Designing an antibody against an RlpA-like protein from Polyporales

A phenylalanine on a beta strand offers its aromatic ring to both chains of our starting antibody, amid a mix of greasy side chains, acidic groups and exposed backbone. It belongs to the target, an RlpA-like double-psi beta-barrel domain-containing protein from Polyporales.

Target sequence: MRFSAVIFAALSAATFGHAQTSFTGGEATFYVPSVGSCGFTNTDADFIVAVDVATITSFPGAGDDPTANPMCGLQMVVTGPDGKSVTVTVADTCPSCAPGSVELTPAAFLQLANLEVGIIPGISWTLIESDI

Starting antibody Fv, with heavy and light variable domains: VH: QVQLVQSGAEVKKPGASVKVSCKASGYIFTLLDIHWVRQAPGQGLEWVGWIDPEDGETFYAQKFRGRVTMTRDTSISTAYMELSRLRSDDTAVYYCARYFSSGRLIMAIYWGRGTLVTVSS VL: QAVLTQPPSVSGAPGQRVTISCTGSSSNIGAGNYVHWYQQLPGTAPKLLIYGDSVRFSGVPDRFSGSKSGTSASLAITGLQAEDEADYYCQSLDDSTGELVFGGGTQLTVL

Co-folded model of the target and the binder:
Amino acid sequence: MRFSAVIFAALSAATFGHAQTSFTGGEATFYVPSVGSCGFTNTDADFIVAVDVATITSFPGAGDDPTANPMCGLQMVVTGPDGKSVTVTVADTCPSCAPGSVELTPAAFLQLANLEVGIIPGISWTLIESDI
Amino acid sequence: QVQLVQSGAEVKKPGASVKVSCKASGYIFTLLDIHWVRQAPGQGLEWVGWIDPEDGETFYAQKFRGRVTMTRDTSISTAYMELSRLRSDDTAVYYCARYFSSGRLIMAIYWGRGTLVTVSS
Amino acid sequence: QAVLTQPPSVSGAPGQRVTISCTGSSSNIGAGNYVHWYQQLPGTAPKLLIYGDSVRFSGVPDRFSGSKSGTSASLAITGLQAEDEADYYCQSLDDSTGELVFGGGTQLTVL
Repeated sequence: MRFSAVIFAALSAATFGHAQTSFTGGEATFYVPSVGSCGFTNTDADFIVAVDVATITSFPGAGDDPTANPMCGLQMVVTGPDGKSVTVTVADTCPSCAPGSVELTPAAFLQLANLEVGIIPGISWTLIESDI
Repeated sequence: QVQLVQSGAEVKKPGASVKVSCKASGYIFTLLDIHWVRQAPGQGLEWVGWIDPEDGETFYAQKFRGRVTMTRDTSISTAYMELSRLRSDDTAVYYCARYFSSGRLIMAIYWGRGTLVTVSS
Repeated sequence: QAVLTQPPSVSGAPGQRVTISCTGSSSNIGAGNYVHWYQQLPGTAPKLLIYGDSVRFSGVPDRFSGSKSGTSASLAITGLQAEDEADYYCQSLDDSTGELVFGGGTQLTVL
């Protein structure tokens, strides 16, 4: 006999954690990079992203050491509402971001919009499955 | 394209009020703060204050508190600055500027062309 | 008197390097607050040139650079060109008032 769909759905929700590997409906901004929460030293010319606190701290394997967070060093594709995209490396945490919103380096942001835009609403992002 | 279109030049007498408008286009009006900055003839830039177009919250430089009021109309994407009890030393170009604000990173990323206000008897 | 102090004027010949200082206090630049730089060409509105102490805004040539140390910031222009003739303003946040503060401005003359 098979278990009911309700039992499987409840067990799925209760027993398995989910990494946030994609998001839709967030915002992208730009920022001044430096030594980020991942411990990398970055400049405005690098292609990096700072992710919201909820996403990075709830990522499976996250612990007390932010530089050891498993999300650090992963590749992310950020896509604007017009379909333009940029590939960036997760290097930092954005304390002021709402869930699913990101801060990009100026070089990365420029692949999506001019800096005069300031904020890009309606972005999506997806983590690339590569082994960083 | 981002634009900030300001109202035309004004000539006022001392003691009057002036209301300058700033119409935004090319972006979602409520996403970024509008600041006002003035420049007297041959002088430097002077910060007046800001308005958050989302909720209408304002903050004014101490020098202008009690005389300045900033408002907005989100239905027409327009910000306003009203300055009352005008003096001759209020003669200046008044700029609206679209500010980026992220933590302590607070700077004008786009400027209107300015509105000349002349106060003379 | 401007909260941030800039020299009223500087000058240089084409191809030279010039610097423009911006001196604040412990409540603004000395508190670690960012310094931003604006260029104002004659008869025009200001434009953002450098933000976050040293980051060039869109379309700004790499001969413009910014730096900050202690209570002071500096804008450097190398390879000076005629079109650089403008007024330059620094801006920061003042923690004691919560206000944005500008420097008094510097008129750059190219010979």

Every structure and outcome here is computed, and none has been confirmed by experiment. Numbering runs sequentially along each chain. Each variant is built on the best design so far, and its swaps are carried forward only if it outranks that design.

1. Q: Heavy Arg98 hydrogen-bonds to the backbone of target Glu116 and Val117 and rests against Val117. What is the predicted binding consequence of heavy R98L? A: Decline. The variant cannot be placed reliably on the target. Leucine's side chain cannot donate hydrogen bonds, which probably costs the antibody an anchor.

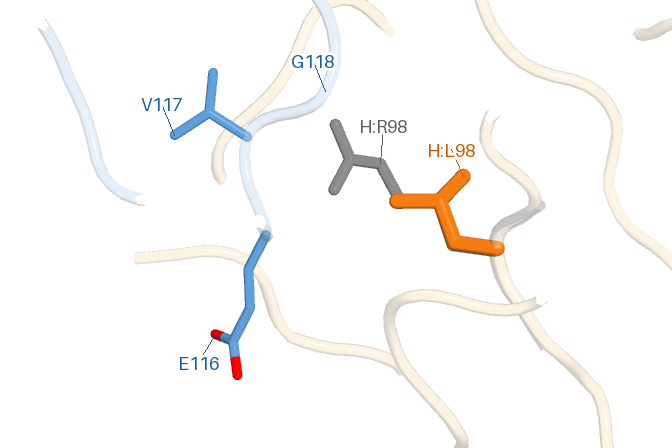
Heavy R98L overlaid on the earlier pose, with the old side chain gray, the new one orange, and target Glu116, Val117 and Gly118 blue. Throughout, dashed lines are the polar contacts of just the one model drawn; a bond that most other predictions lack is treated as absent in the text.

2. Q: Heavy R98Y replaces the same backbone-binding arginine with tyrosine. What is the impact on binding strength? A: Predicted strength decreases, and the binding geometry is again uncertain. Tyrosine can donate a hydrogen bond, but its rigid ring probably cannot reproduce arginine's flexible reach, and it lacks the positive charge.

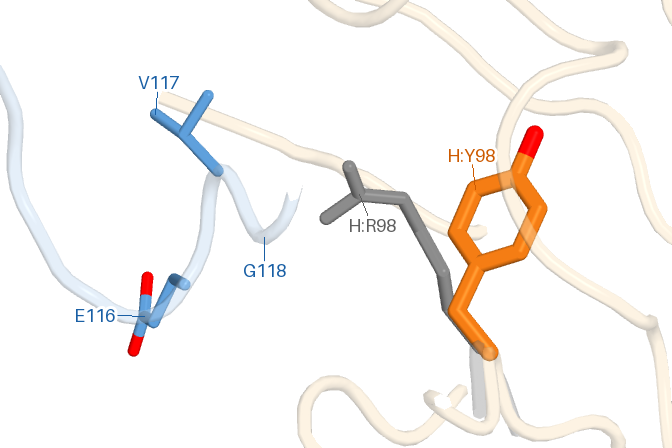
Heavy R98Y overlaid on the earlier pose, beside target Glu116, Val117 and Gly118.

3. Q: Heavy Arg98 holds the target backbone, while light Phe57 lies against target Leu115 and Glu116. Could you say whether heavy R98I/light F57K is favourable? A: No, it is predicted to be unfavourable. No dependable arrangement emerges. Losing arginine's hydrogen bonds could be responsible, as could putting a charged lysine beside the target's leucine.

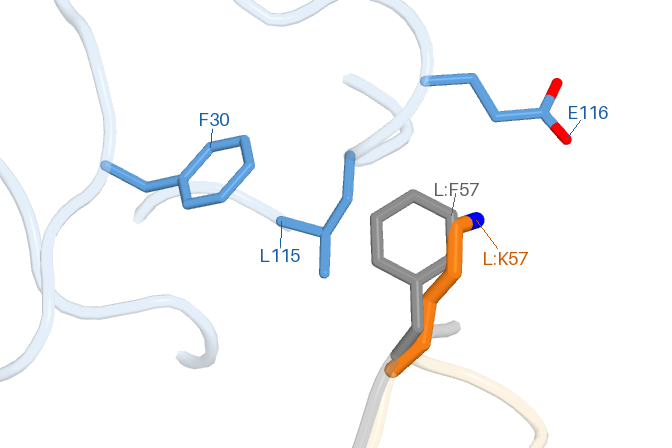
Light F57K overlaid on the earlier pose, beside target Phe30, Leu115 and Glu116.

4. Q: Heavy Leu32 touches target Ile119, and light Phe57 covers target Leu115 and Glu116. Should heavy L32F/light F57M be avoided? A: Yes, modelled binding drops. The new contacts are too uncertain to read. Both swaps preserve hydrophobicity, so shape may be the problem at either position.

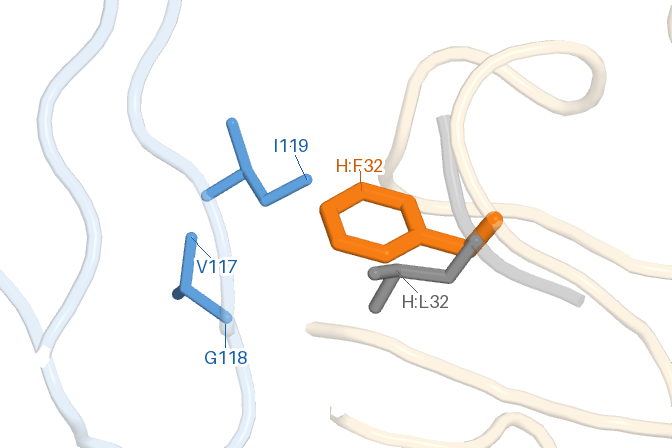
Heavy L32F overlaid on the earlier pose, beside target Val117, Gly118 and Ile119.

5. Q: Heavy Phe100, in CDR-H3, sits against target Thr29, Phe30 and Gly118. What word describes the predicted effect of heavy F100Q? A: Improvement, and a large one, making this the best design so far. Glutamine still touches target Phe30 and Gly118 and hydrogen-bonds to the latter's backbone. Heavy Ser102 meets target Thr29 and trades its bond to target Glu103 for one to the Phe30 backbone, while the backbone of heavy Gly103 picks up that glutamate. Heavy Arg98 loses its bond to target Val117. Removing the bulky ring may let the loop settle more comfortably.

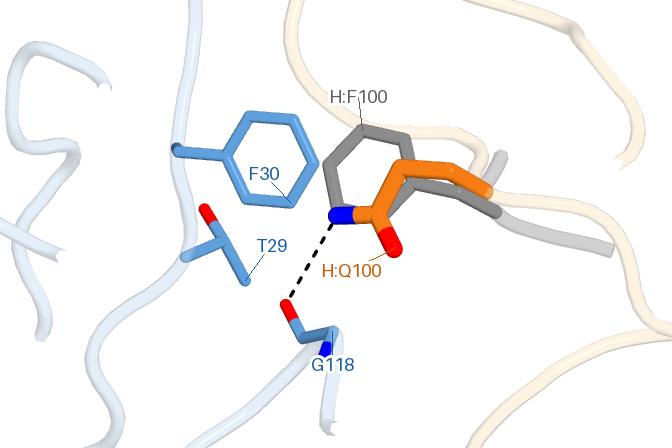
Heavy F100Q with target Thr29, Phe30 and Gly118.

6. Q: Heavy Gln100 meets target Phe30 and Gly118, and light Val55 touches target Val32 and Asp44. How does heavy Q100L/light V55L affect binding strength? A: Computed strength increases, and both swaps are kept. Heavy Leu100 gives up the backbone bond but additionally reaches target Ile119, while light Leu55 touches only target Asp44. Heavy Arg98 regains its bond to target Val117 and light Tyr34 meets target Val32, although other contacts lapse, including heavy Gly103's bond. Leucine plausibly suits the greasy surface between target Phe30 and Ile119, but either swap could supply the gain.

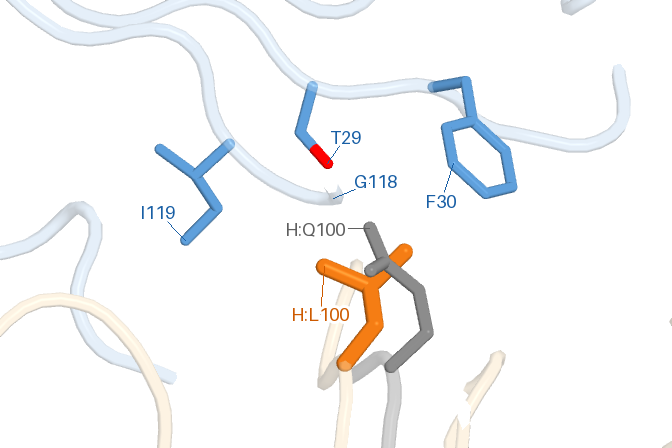
Heavy Q100L with target Thr29, Phe30, Gly118 and Ile119.

7. Q: Heavy Ser102 bonds to the target Phe30 backbone, and light Tyr51, a framework residue, leans on target Phe30 and Leu115. Is heavy S102Y/light Y51M a favourable change? A: No, the prediction is strongly unfavourable. Heavy Tyr102 touches target Thr29 and Glu103 without making the backbone bond, and light Met51 keeps only target Phe30. Heavy Leu100 also slips off target Ile119. The lost bond and reduced hydrophobic cover may both contribute.

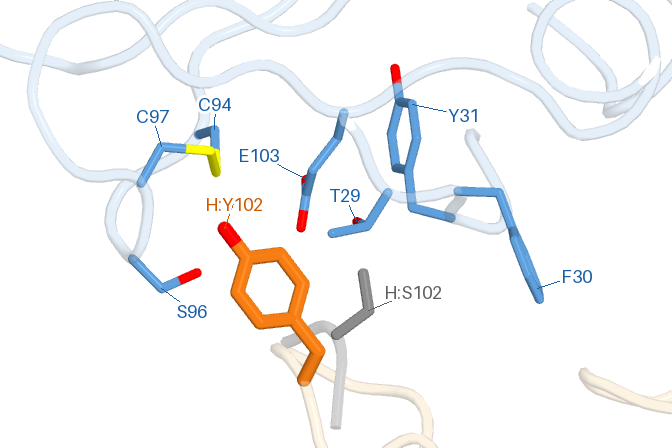
Heavy S102Y with target residues including Thr29, Phe30, Tyr31 and Glu103.

8. Q: Heavy Arg104 has no lasting contact with the target, while light Tyr34 touches target Val32. Should heavy R104G/light Y34F be avoided? A: No, it boosts predicted binding, and both swaps join the best design so far. Heavy Gly104 likewise has no regular partner, light Phe34 stays on target Val32, and heavy Gly103 recovers its backbone bond to target Glu103. Glycine may ease the loop's turn, or phenylalanine may better suit the nonpolar valine. Their effects cannot be separated here.

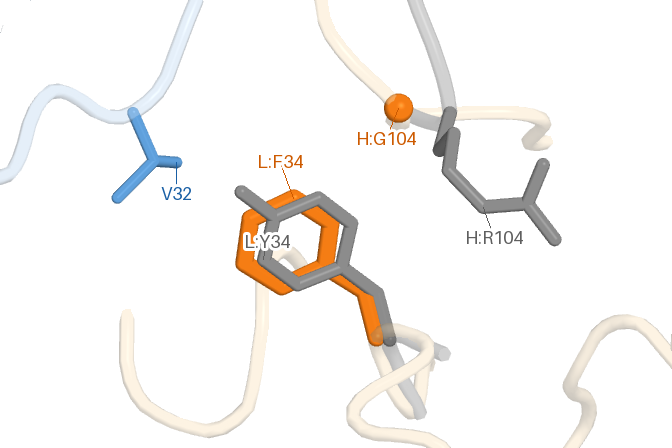
Light Y34F/heavy R104G with target Val32.

9. Q: Light Phe57 spans target Leu115 and Glu116. What is expected for binding with light F57L? A: Decline, and a steep one. Leucine keeps target Leu115 but loses Glu116, suggesting that a broad ring covers this helical stretch better than a smaller, branched side chain.

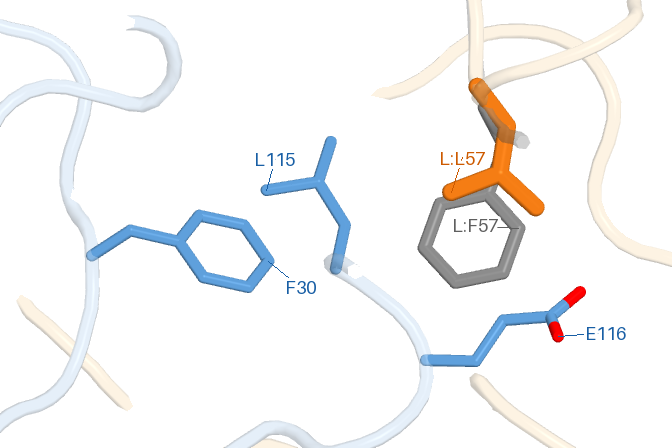
Light F57L with target Phe30, Leu115 and Glu116.

10. Q: Heavy Leu32 touches target Ile119, and heavy Gly103 bonds through its backbone to target Glu103. What does heavy L32P/G103I do to binding strength? A: Modelled strength decreases. Heavy Pro32 retains its contact, and heavy Ile103 keeps the bond while nestling against target Tyr31, Cys94, Pro95 and Glu103. Heavy Leu100 loses target Ile119, but the contacts mostly grow and do not explain the result. Either swap might strain its loop.

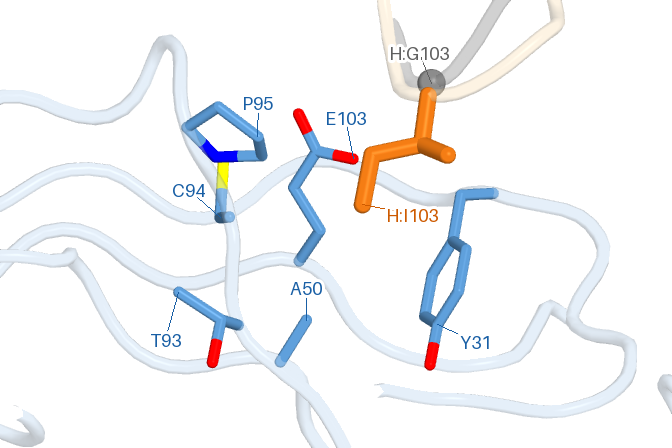
Heavy G103I with target residues including Tyr31, Cys94, Pro95 and Glu103.

11. Q: In the best design so far, heavy Arg98 bonds to the backbone of target Glu116 and Val117. Could you say whether heavy R98Y is favourable in this setting? A: No, it is computed to be highly unfavourable, with no trustworthy placement. The remodelled loop apparently still depends on arginine's grip.

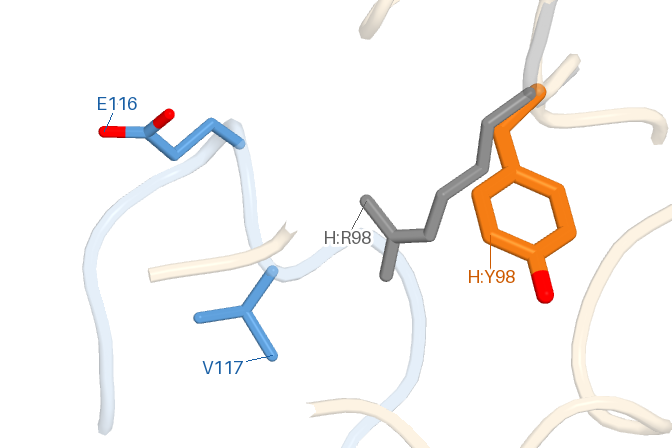
Heavy R98Y overlaid on the earlier pose, beside target Glu116 and Val117.

12. Q: Heavy Met107 rests on target Phe30, while light Ser58 only grazes target Leu115 and Glu116. Should heavy M107V/light S58K be avoided? A: Yes, predicted binding drops sharply, and the complex is poorly defined. Valine may be too short to reach the ring, or lysine may crowd the helix despite the nearby negative charge.

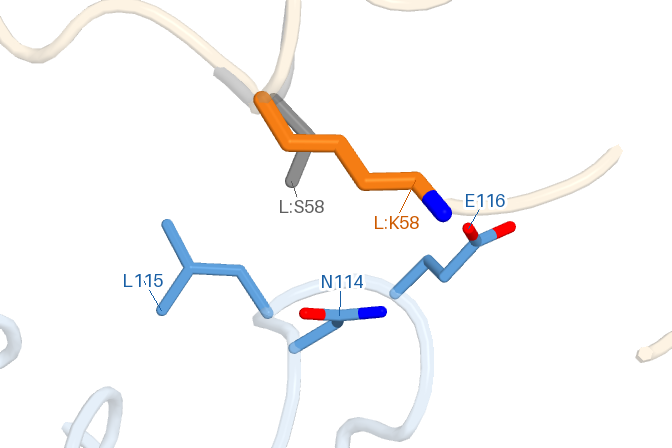
Light S58K overlaid on the earlier pose, beside target Asn114, Leu115 and Glu116.

13. Q: Heavy Ile28 touches target Pro121, and heavy Leu100 contacts target Phe30, Gly118 and Ile119. Which word sums up the modelled effect of heavy I28Y/L100R? A: Decline, by a wide margin. Heavy Tyr28 stays on the proline. Heavy Arg100 exchanges target Ile119 for Thr29 and bonds to the target Phe30 backbone, which heavy Ser102 releases. Placing a charge in this greasy spot may be costly, although the tyrosine could share the blame.

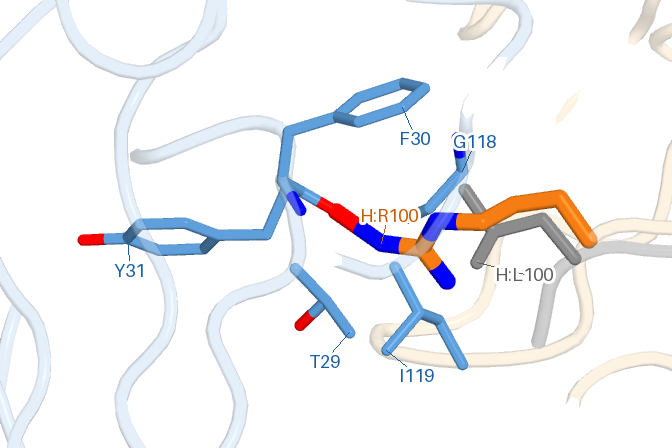
Heavy L100R with target Thr29, Phe30, Tyr31, Gly118 and Ile119.

14. Q: Heavy Arg98 bonds to the backbone of target Glu116 and Val117, and heavy Gly103 bonds to target Glu103. What is the impact of heavy R98G/G103N? A: Predicted binding strength decreases greatly, leaving no clear docking geometry. Removing arginine is a likely cause, given the earlier single swaps, while asparagine's own effect is unknown.

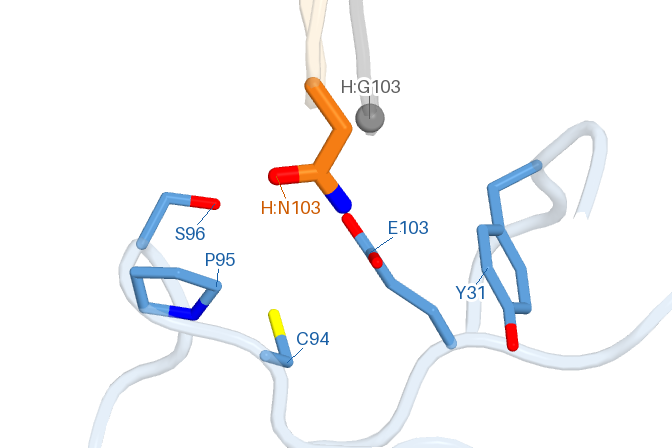
Heavy G103N overlaid on the earlier pose, beside target Tyr31, Cys94, Pro95, Ser96 and Glu103.

15. Q: Heavy Leu32 meets target Ile119, and heavy Leu105 lies across target Phe30 and Val32. Would heavy L32I/L105K be favourable? A: No, it is modelled as unfavourable. Heavy Ile32 keeps its partner. Heavy Lys105 stays on target Phe30 and bonds to its backbone, but leaves target Val32, which light Tyr51 now touches. Heavy Ser102 loses its own backbone bond, so lysine may merely replace an existing bond while sacrificing hydrophobic contact.

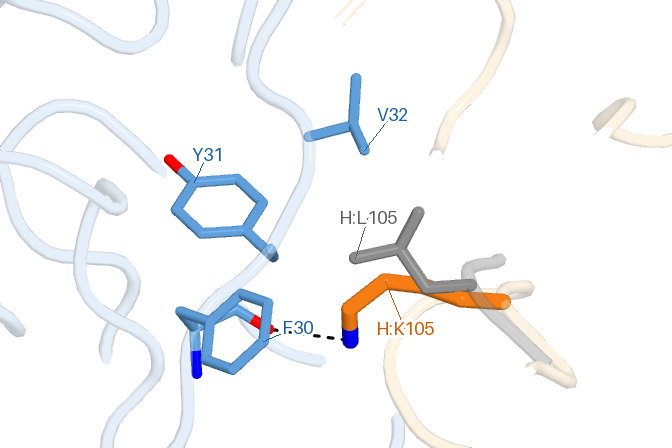
Heavy L105K with target Phe30, Tyr31 and Val32.

16. Q: Heavy L105Y puts tyrosine where leucine touches target Phe30 and Val32. Should it be avoided? A: Yes, computed binding falls a long way. The antibody's position is unresolved, but the larger ring plausibly does not fit this space.

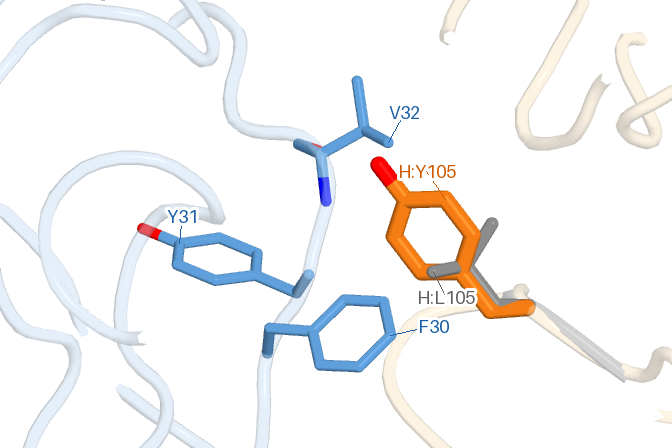
Heavy L105Y overlaid on the earlier pose, beside target Phe30, Tyr31 and Val32.

17. Q: Light Gly52 just brushes target Val32. What is the predicted consequence of light G52E? A: Decline, and a severe one. No reliable contacts can be assigned. Glutamate probably brings too much bulk and charge next to the nonpolar valine.

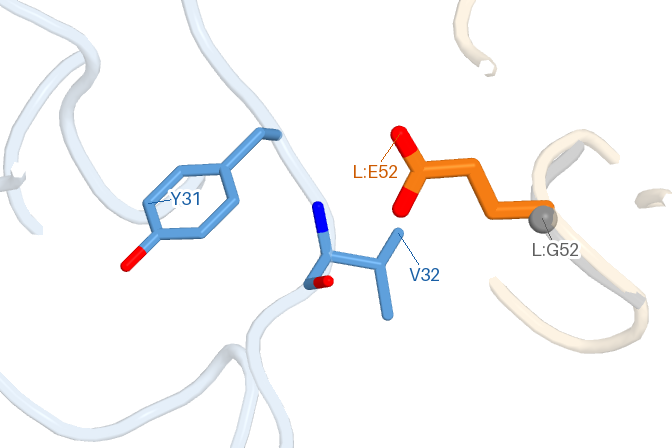
Light G52E overlaid on the earlier pose, beside target Tyr31 and Val32.

The overall best is variant 8, which differs from the start by heavy F100L/R104G and light Y34F/V55L. It is predicted to bind far better than the starting antibody, and its interface is modelled with confidence.

Final sequence: VH: QVQLVQSGAEVKKPGASVKVSCKASGYIFTLLDIHWVRQAPGQGLEWVGWIDPEDGETFYAQKFRGRVTMTRDTSISTAYMELSRLRSDDTAVYYCARYLSSGGLIMAIYWGRGTLVTVSS VL: QAVLTQPPSVSGAPGQRVTISCTGSSSNIGAGNFVHWYQQLPGTAPKLLIYGDSLRFSGVPDRFSGSKSGTSASLAITGLQAEDEADYYCQSLDDSTGELVFGGGTQLTVL

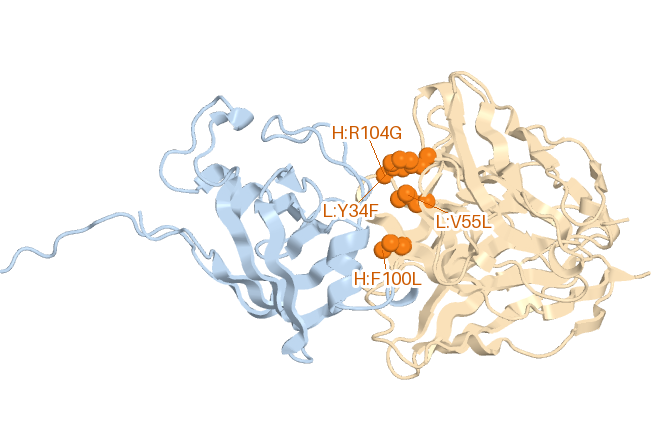
The whole final complex, with the target pale blue, the binder pale orange and side chains that differ from the start as orange spheres.

So what does this target want? The predictions favour well-fitted hydrophobic cover around target Phe30, supplied by heavy Leu100, Leu105 and Met107 and light Tyr51. At heavy position 100, a medium-sized, uncharged side chain appears to suit best. Around this centre, light Phe57 lays its ring on target Leu115 and Glu116, light Phe34 and Leu55 meet target Val32, and heavy Ile28, Leu31 and Leu32 cover the patch formed by target Ile119 and Pro121.

They also favour polar anchors: arginine at heavy position 98 for the backbone of target Glu116 and Val117, and small heavy Ser102 and Gly103 for hydrogen bonds to the target Phe30 backbone and target Glu103.

The clearest predicted penalties, each seen with a single swap, come from replacing heavy Arg98, shrinking light Phe57 to leucine, enlarging heavy Leu105 to tyrosine and putting glutamate at light position 52. Paired swaps suggest, less firmly, keeping charge out of heavy positions 100 and 105. Extra contacts alone do not guarantee better predicted binding.